# Reading a Binder Interface on a Cyclophilin-like Domain

The target is a cyclophilin-like domain-containing protein from Sphingobacterium.

Target sequence: MKLKITKGDKVITAILYENPTTKDFIAQLPLNVDMEDFAGKEKIFYPPKKLSTTERKAVSDPKIGDINVYAPWGNIAIFYGSYSGSRDLIRIGKITEGMDVINVTGTVKNVYFELLEQ

Starting binder, the first parent sequence: SNGPPSPEERVALEARKAELQALIAASYAKVDAVIAEMNERKAAVAEEGGDPEEVFLTDDEDRRIRILGNIELGWNRQIDEIEDALAQ

A model of the two together, with the target as the first chain:
Amino acid sequence: MKLKITKGDKVITAILYENPTTKDFIAQLPLNVDMEDFAGKEKIFYPPKKLSTTERKAVSDPKIGDINVYAPWGNIAIFYGSYSGSRDLIRIGKITEGMDVINVTGTVKNVYFELLEQ
Amino acid sequence: SNGPPSPEERVALEARKAELQALIAASYAKVDAVIAEMNERKAAVAEEGGDPEEVFLTDDEDRRIRILGNIELGWNRQIDEIEDALAQ
Repeated sequence: MKLKITKGDKVITAILYENPTTKDFIAQLPLNVDMEDFAGKEKIFYPPKKLSTTERKAVSDPKIGDINVYAPWGNIAIFYGSYSGSRDLIRIGKITEGMDVINVTGTVKNVYFELLEQ
Repeated sequence: SNGPPSPEERVALEARKAELQALIAASYAKVDAVIAEMNERKAAVAEEGGDPEEVFLTDDEDRRIRILGNIELGWNRQIDEIEDALAQ
């Protein structure tokens, strides 16, 4: 499954993995959100509806471009910096193109998330 | 107040923004220090023949990063407000 993320006229593409958490996220698309900077490593936002977080939480080495959910808070986290693994992360996808749009300091405002058919 | 900020108000807003940016940068350094503690454990595990990919943040390390990140969220939101005011 593919995700299209739009900021102004710039496009980011990602793949989404199949699991219960990802299904709950997809069911809420499309979304328009502001992505806030967290710890200098992540852009984060909260989907409007709670995601299932009951499956395996271990992500030993999140990579730049990874799209995860932090189970204790329920936020989406897109990683743009080096980080260390946490048992509380749930892997839902990975950015394939356009990472430079997110690799900026501070808030990234008015970001549109939509599922691409096929 | 209404309308664009005065020249004096712009100076004060820019100074506050710079102060917030410095606080955020210092906080990022503290996050990097926590990650370095974990990287030392990864190196130690690898040296003993274990799998460093199975090393995770401890609950304490994760909490320390979450506290720092939450404080940074507050500072970044203040920067957003300053940038909105300066753009008028």

Every structure and every binding effect described here is a computational inference, not an observation.

## The second helix: positions 70 and 84

I would like to ask, if you don't mind, whether asparagine 70 to valine, on the binder's second helix, is bad news for the predicted binding.

Result: No, neither good nor bad; the prediction barely moves, and the parent sequence stays as it was. Asn70 packs against the target's Trp73, and Val70 does the same. The likely reason is that a small greasy side chain can rest against an aromatic ring about as well as asparagine does.

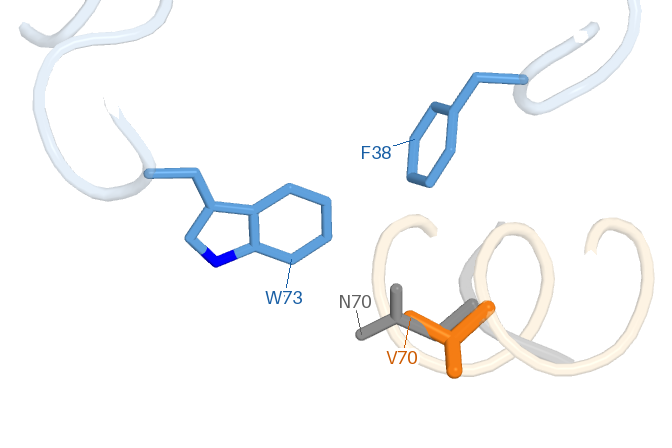
Asparagine 70 to valine, with the old side chain in gray, the new one in orange and the target's Phe38 and Trp73 in blue. In every panel, a dashed line is a polar contact in that particular model; the text follows the consensus of the predictions, so the two can differ.

How would you characterise the impact of aspartate 84 to glutamate, further along the same helix, on the modelled bound state?

Result: The bound state is predicted to be essentially unaltered, so Asp84 stays. In the parent sequence, Asp84 forms a salt bridge with the target's Lys109. Glu84 keeps the negative charge but has only marginal contact with that lysine. This salt bridge probably contributes little by itself.

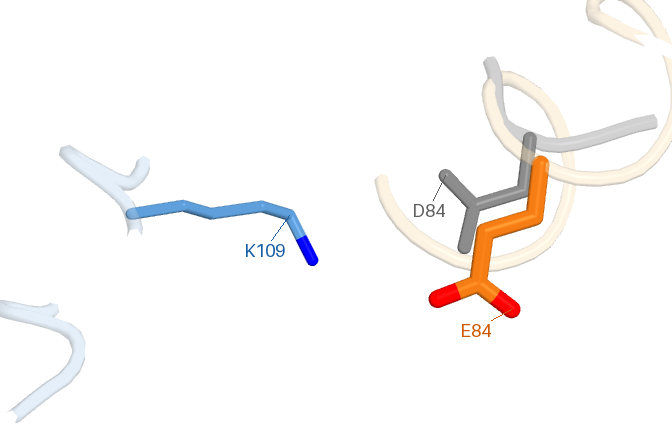
Aspartate 84 to glutamate, shown with the target's Lys109.

Would asparagine 70 to leucine, a larger greasy replacement at the position already tried as valine, leave the binder binding the target any differently from the parent sequence?

Result: No, essentially no differently, by prediction, and Asn70 is retained. Leu70 still packs on the target's Trp73, as both asparagine and valine do. Contact with the ring seems to matter more here than the exact side chain making it.

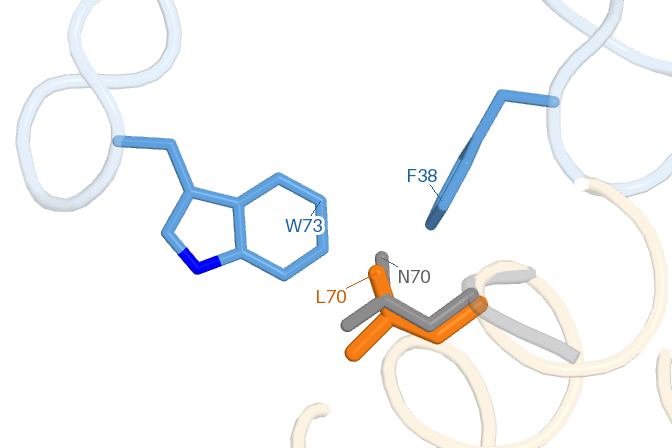
Asparagine 70 to leucine, shown with the target's Phe38 and Trp73.

## The loop, and the helix surfaces around it

Does the glutamate 53 to arginine variant, altered in the loop between the binder's helices, retain less predicted affinity for the target than the parent sequence?

Result: Yes, it retains far less, and the substitution is dropped. Glu53 sits near the target's Asp61, where like charges should repel, so an arginine might look attractive. Yet Arg53 settles into no steady contact with the target. Elsewhere, the binder's Lys42 loses its salt bridge with Asp61, and Phe56 loses its packing on the target's Ser86 and Arg87. Disturbance of these neighbours may explain part of the large drop; simple charge pairing does not.

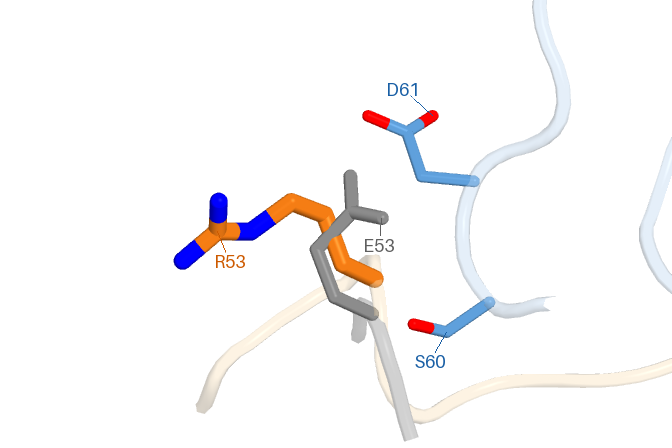
Glutamate 53 to arginine, shown with the target's Ser60 and Asp61.

If we make glutamate 72 to valine, on the second helix, do we lose predicted affinity?

Result: Yes, predicted affinity falls a long way, and Glu72 stays. Its side chain hydrogen-bonds to the backbone of the target's Ala39. Valine's side chain cannot form a hydrogen bond, and Val72 has no steady contact with the target. The salt bridge between the binder's Lys42 and the target's Asp61 also disappears. Losing the polar partner at Ala39 is a plausible cause of the fall.

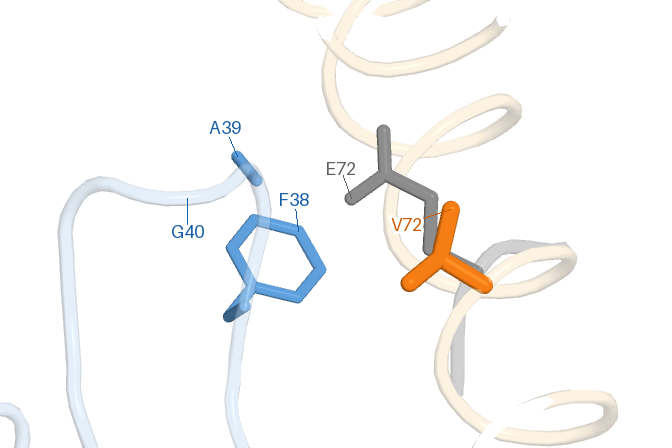
Glutamate 72 to valine, shown with the target's Phe38, Ala39 and Gly40.

Answer with up, down, or flat: how does the alanine 15 to glutamate variant, altered on the first helix, affect predicted binding?

Result: Flat. The parent sequence is kept. Neither Ala15 nor Glu15 makes steady contact with the target, so the added charge probably has nothing nearby to act on.

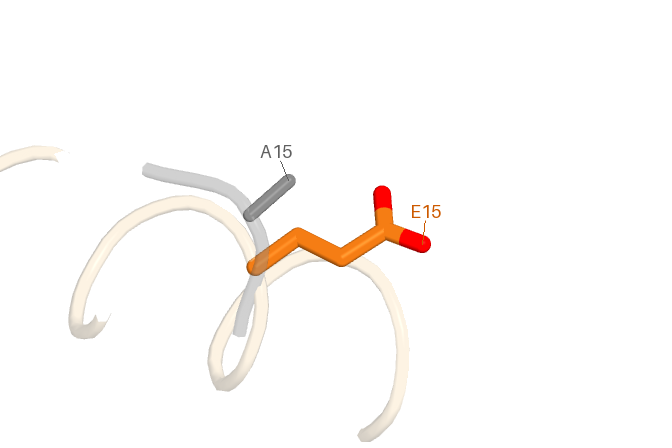
Alanine 15 to glutamate, with no target residue close enough to be drawn.

Is asparagine 76 to arginine, on the second helix, bad news for the predicted binding of the binder?

Result: Yes, it's bad news: predicted binding is clearly weaker, and Asn76 remains. Asn76 only grazes the target's Asp37 and Gly106, whereas Arg76 packs on Gly106. That gain comes with two losses: the binder's Tyr28 no longer hydrogen-bonds to Asp37, and Lys42 no longer pairs with Asp61. A long, charged side chain may fit poorly here, though the contacts do not settle the matter.

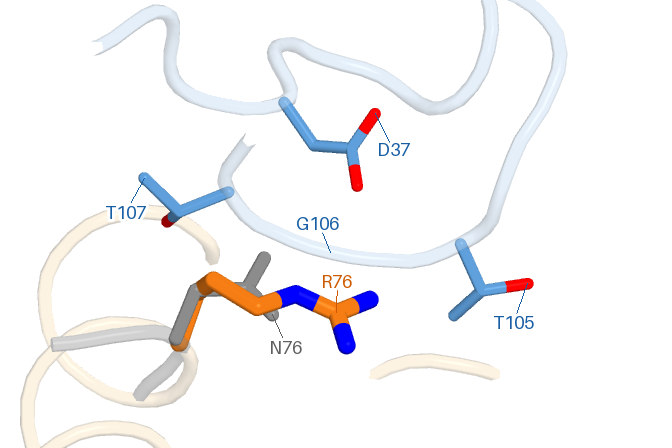
Asparagine 76 to arginine, shown with the target's Asp37, Thr105, Gly106 and Thr107.

What is the impact of glutamate 53 to threonine, back in the loop, on the modelled bound state?

Result: The bound state is predicted to be about as stable as before, and Glu53 is kept. Thr53 removes the negative charge near the target's Asp61, and its backbone hydrogen-bonds to the target's Ser60. Neither change yields a predicted gain, so the original like-charge clash is probably mild.

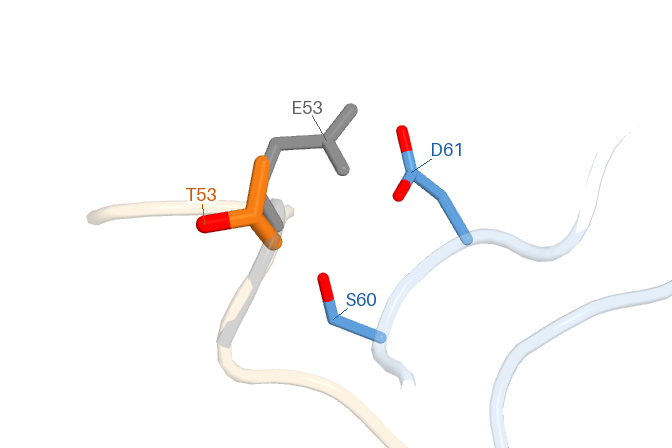
Glutamate 53 to threonine, shown with the target's Ser60 and Asp61.

## The first helix and the loop beside it

Would tyrosine 28 to leucine, on the first helix, leave the binder binding any differently from the parent sequence?

Result: No, the prediction is essentially the same, and Tyr28 stays for now. Tyr28 hydrogen-bonds to the target's Asp37 and packs on Ala39 and Gly40. Leu28 keeps only the packing on Ala39. The lost hydrogen bond therefore seems to be worth little overall.

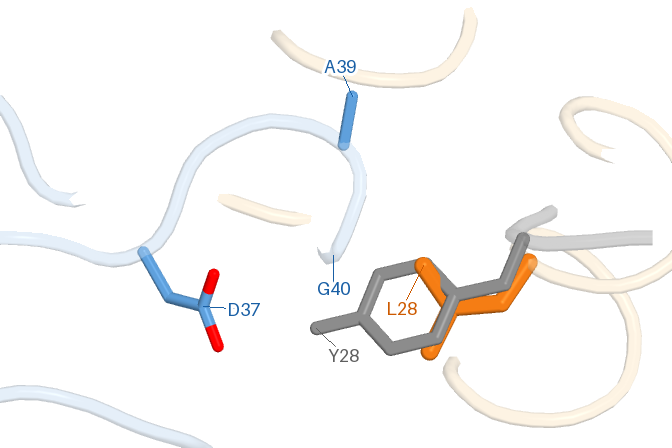
Tyrosine 28 to leucine, shown with the target's Asp37, Ala39 and Gly40.

Does the glutamate 53 to aspartate variant, altered again in the loop, retain less predicted affinity than the parent sequence?

Result: No, it retains about the same, and Glu53 is kept. Asp53 is shorter but still negative, and it still sits near the target's Asp61. With the same charge in the same setting, little change is expected.

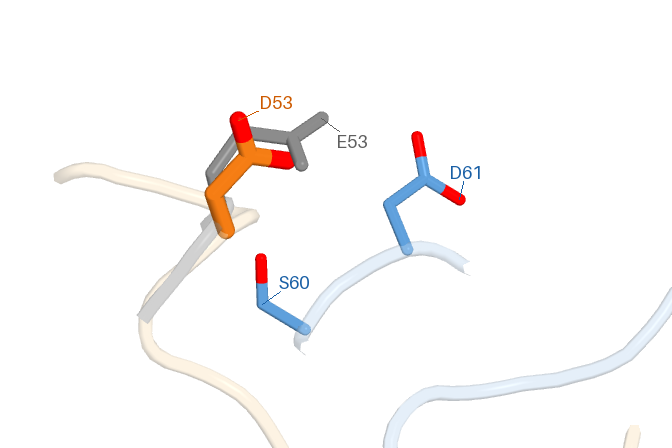
Glutamate 53 to aspartate, shown with the target's Ser60 and Asp61.

If we make methionine 38 to histidine, on the first helix, do we lose predicted affinity?

Result: No, predicted affinity is kept, neither raised nor lowered, and Met38 stays in the parent sequence. Both side chains pack on the target's Ser84. Since the contact is preserved, a level outcome is unsurprising.

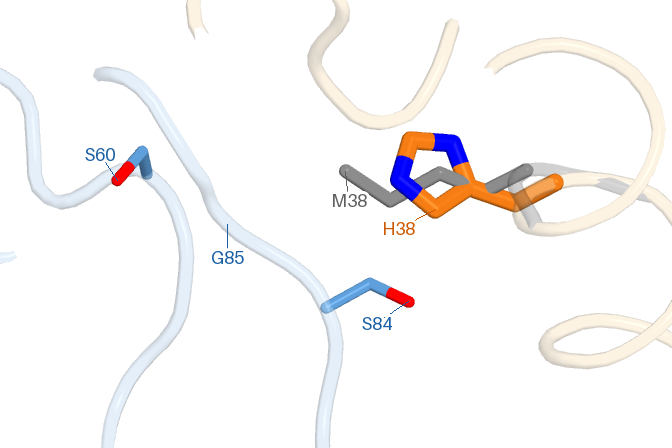
Methionine 38 to histidine, shown with the target's Ser60, Ser84 and Gly85.

Up, down, or flat: how does the leucine 57 to threonine variant, altered in the loop, affect predicted binding?

Result: Flat. Leu57 is kept. Thr57 gives up the packing on the target's Tyr83 and Ser84, and the binder's Asp62 loses its hydrogen bond to Tyr70. What survives is the backbone-to-backbone hydrogen bond between position 57 and the target's Gly85, which may help hold the loop in place.

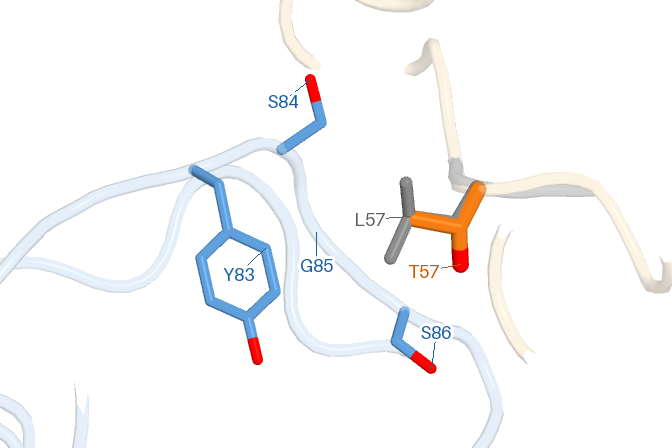
Leucine 57 to threonine, shown with the target's Tyr83, Ser84, Gly85 and Ser86.

May I ask whether lysine 42 to tyrosine, on the first helix, is bad news for the predicted binding?

Result: No, neither good nor bad, and Lys42 stays. The lysine's salt bridge with the target's Asp61 goes, while Tyr42 packs on Ser84. Nearby, the binder's Phe56 loses contact with Gly85 and Leu57 with Ser84. The new aromatic contact may roughly offset what is lost.

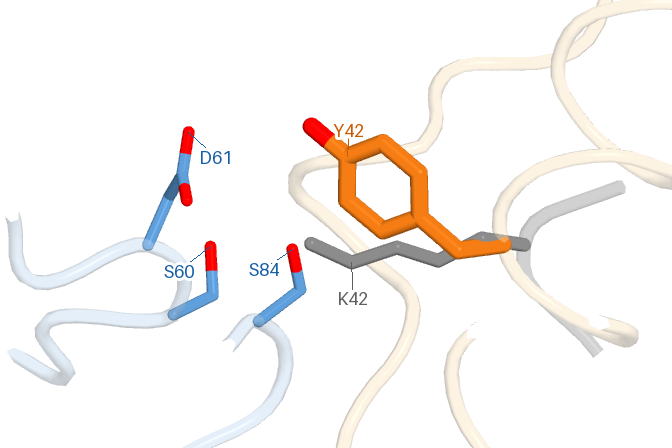
Lysine 42 to tyrosine, shown with the target's Ser60, Asp61 and Ser84.

How would you characterise the impact of tyrosine 28 to asparagine, at the position already tried as leucine, on the modelled bound state?

Result: The bound state is predicted to be stabilised, and Asn28 is carried forward into a new parent sequence. The contacts do not readily explain why. Asn28 only brushes the target's Ala39 and Gly40, and the hydrogen bond to Asp37 is gone. The binder's Glu72 now packs on Ala39, while Lys42 loses its salt bridge with Asp61. One possibility is that a smaller polar residue suits this edge better than a bulky or greasy one.

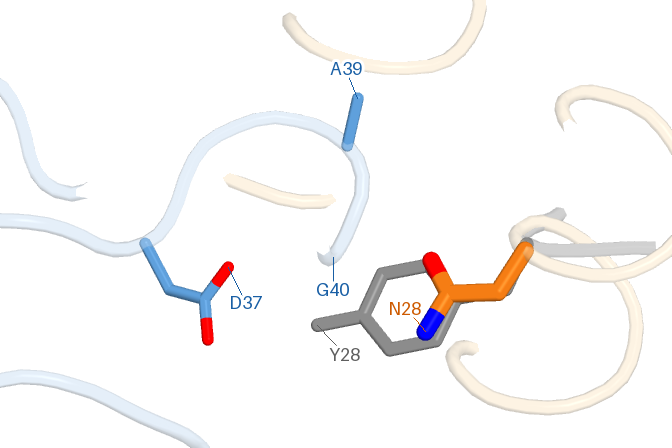
Tyrosine 28 to asparagine, shown with the target's Asp37, Ala39 and Gly40.

Would glutamate 14 to leucine, on the first helix, make the binder bind any differently from the parent sequence, which now carries Asn28?

Result: No, essentially no differently, by prediction, and Glu14 stays. Neither side chain has steady contact with the target, so swapping charge for grease here probably goes unnoticed.

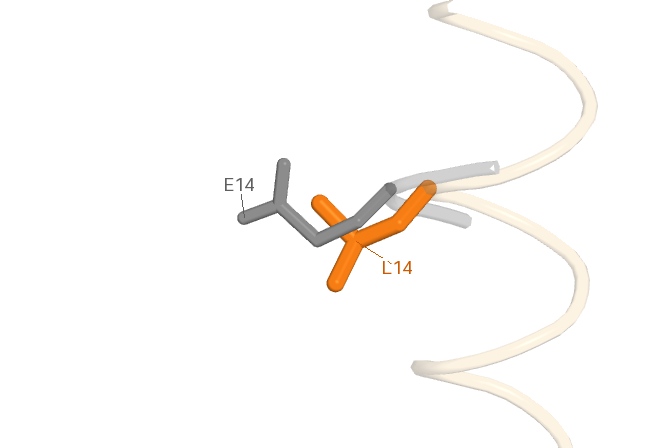
Glutamate 14 to leucine, with no target residue close enough to be drawn.

Does the methionine 38 to serine variant, built on the Asn28 parent sequence, retain less predicted affinity than that parent?

Result: No, it is predicted to hold more, and Ser38 is carried forward. Met38 packs on the target's Ser84; Ser38 hydrogen-bonds to it instead. The binder's Glu53 also gains packing on Ser60, and Leu57 on Tyr83. A small polar partner for a polar serine is a reasonable explanation, one that histidine, which only packed there, did not provide.

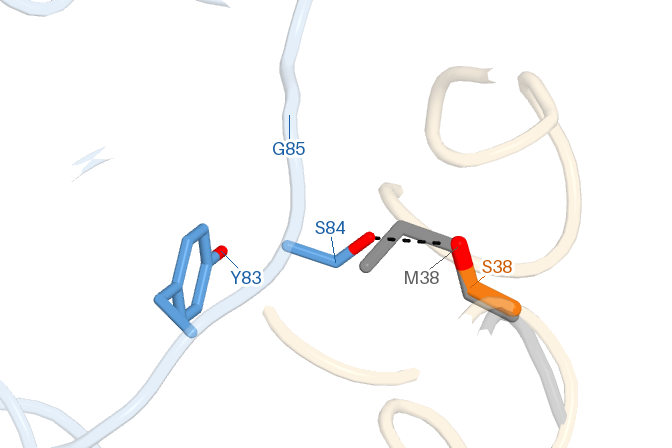
Methionine 38 to serine, shown with the target's Tyr83, Ser84 and Gly85.

## The whole interface

The best design overall is the starting binder with Asn28 and Ser38, predicted to bind better than the start.

Final binder: SNGPPSPEERVALEARKAELQALIAASNAKVDAVIAESNERKAAVAEEGGDPEEVFLTDDEDRRIRILGNIELGWNRQIDEIEDALAQ

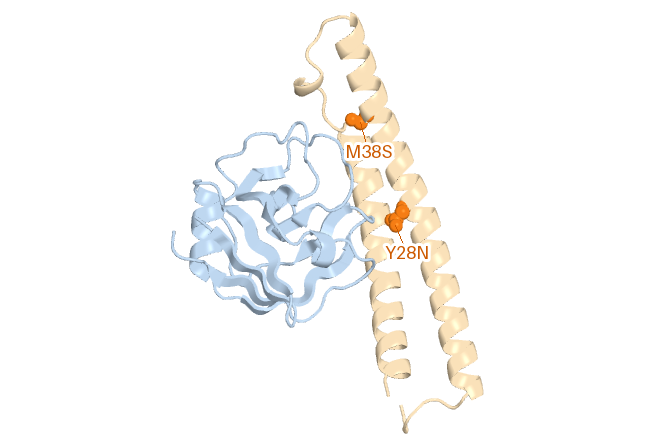
The whole final complex, with the target in pale blue, the binder in pale orange and the side chains that differ from the start as orange spheres.

## What this target wants from a binder

The predictions favor a second helix that presents Glu72 to the target's Ala39. Valine there costs a great deal, although in the final model Glu72 packs on Ala39 without its original hydrogen bond. Position 70 needs only a side chain that can rest on Trp73: asparagine, valine and leucine all serve. Arginine at position 76 is best avoided.

On the first helix, the predictions favor small polar side chains: asparagine at 28 and serine at 38, the latter meeting Ser84. In the loop, position 53 accepts glutamate, aspartate or threonine but not arginine, despite the nearby Asp61. Position 57 tolerates losing its greasy side chain while its backbone bond to Gly85 remains.

Two cautions follow. The salt bridge from Lys42 to Asp61 vanishes in weakened, unchanged and improved variants alike, so its loss alone is a poor guide. And several untested contacts persist in the final model, including Phe56 in the pocket around Ala58, Ser60 and Gly85, and Arg66 with Glu42 and Tyr83. They look worth keeping, but no substitution here probes them.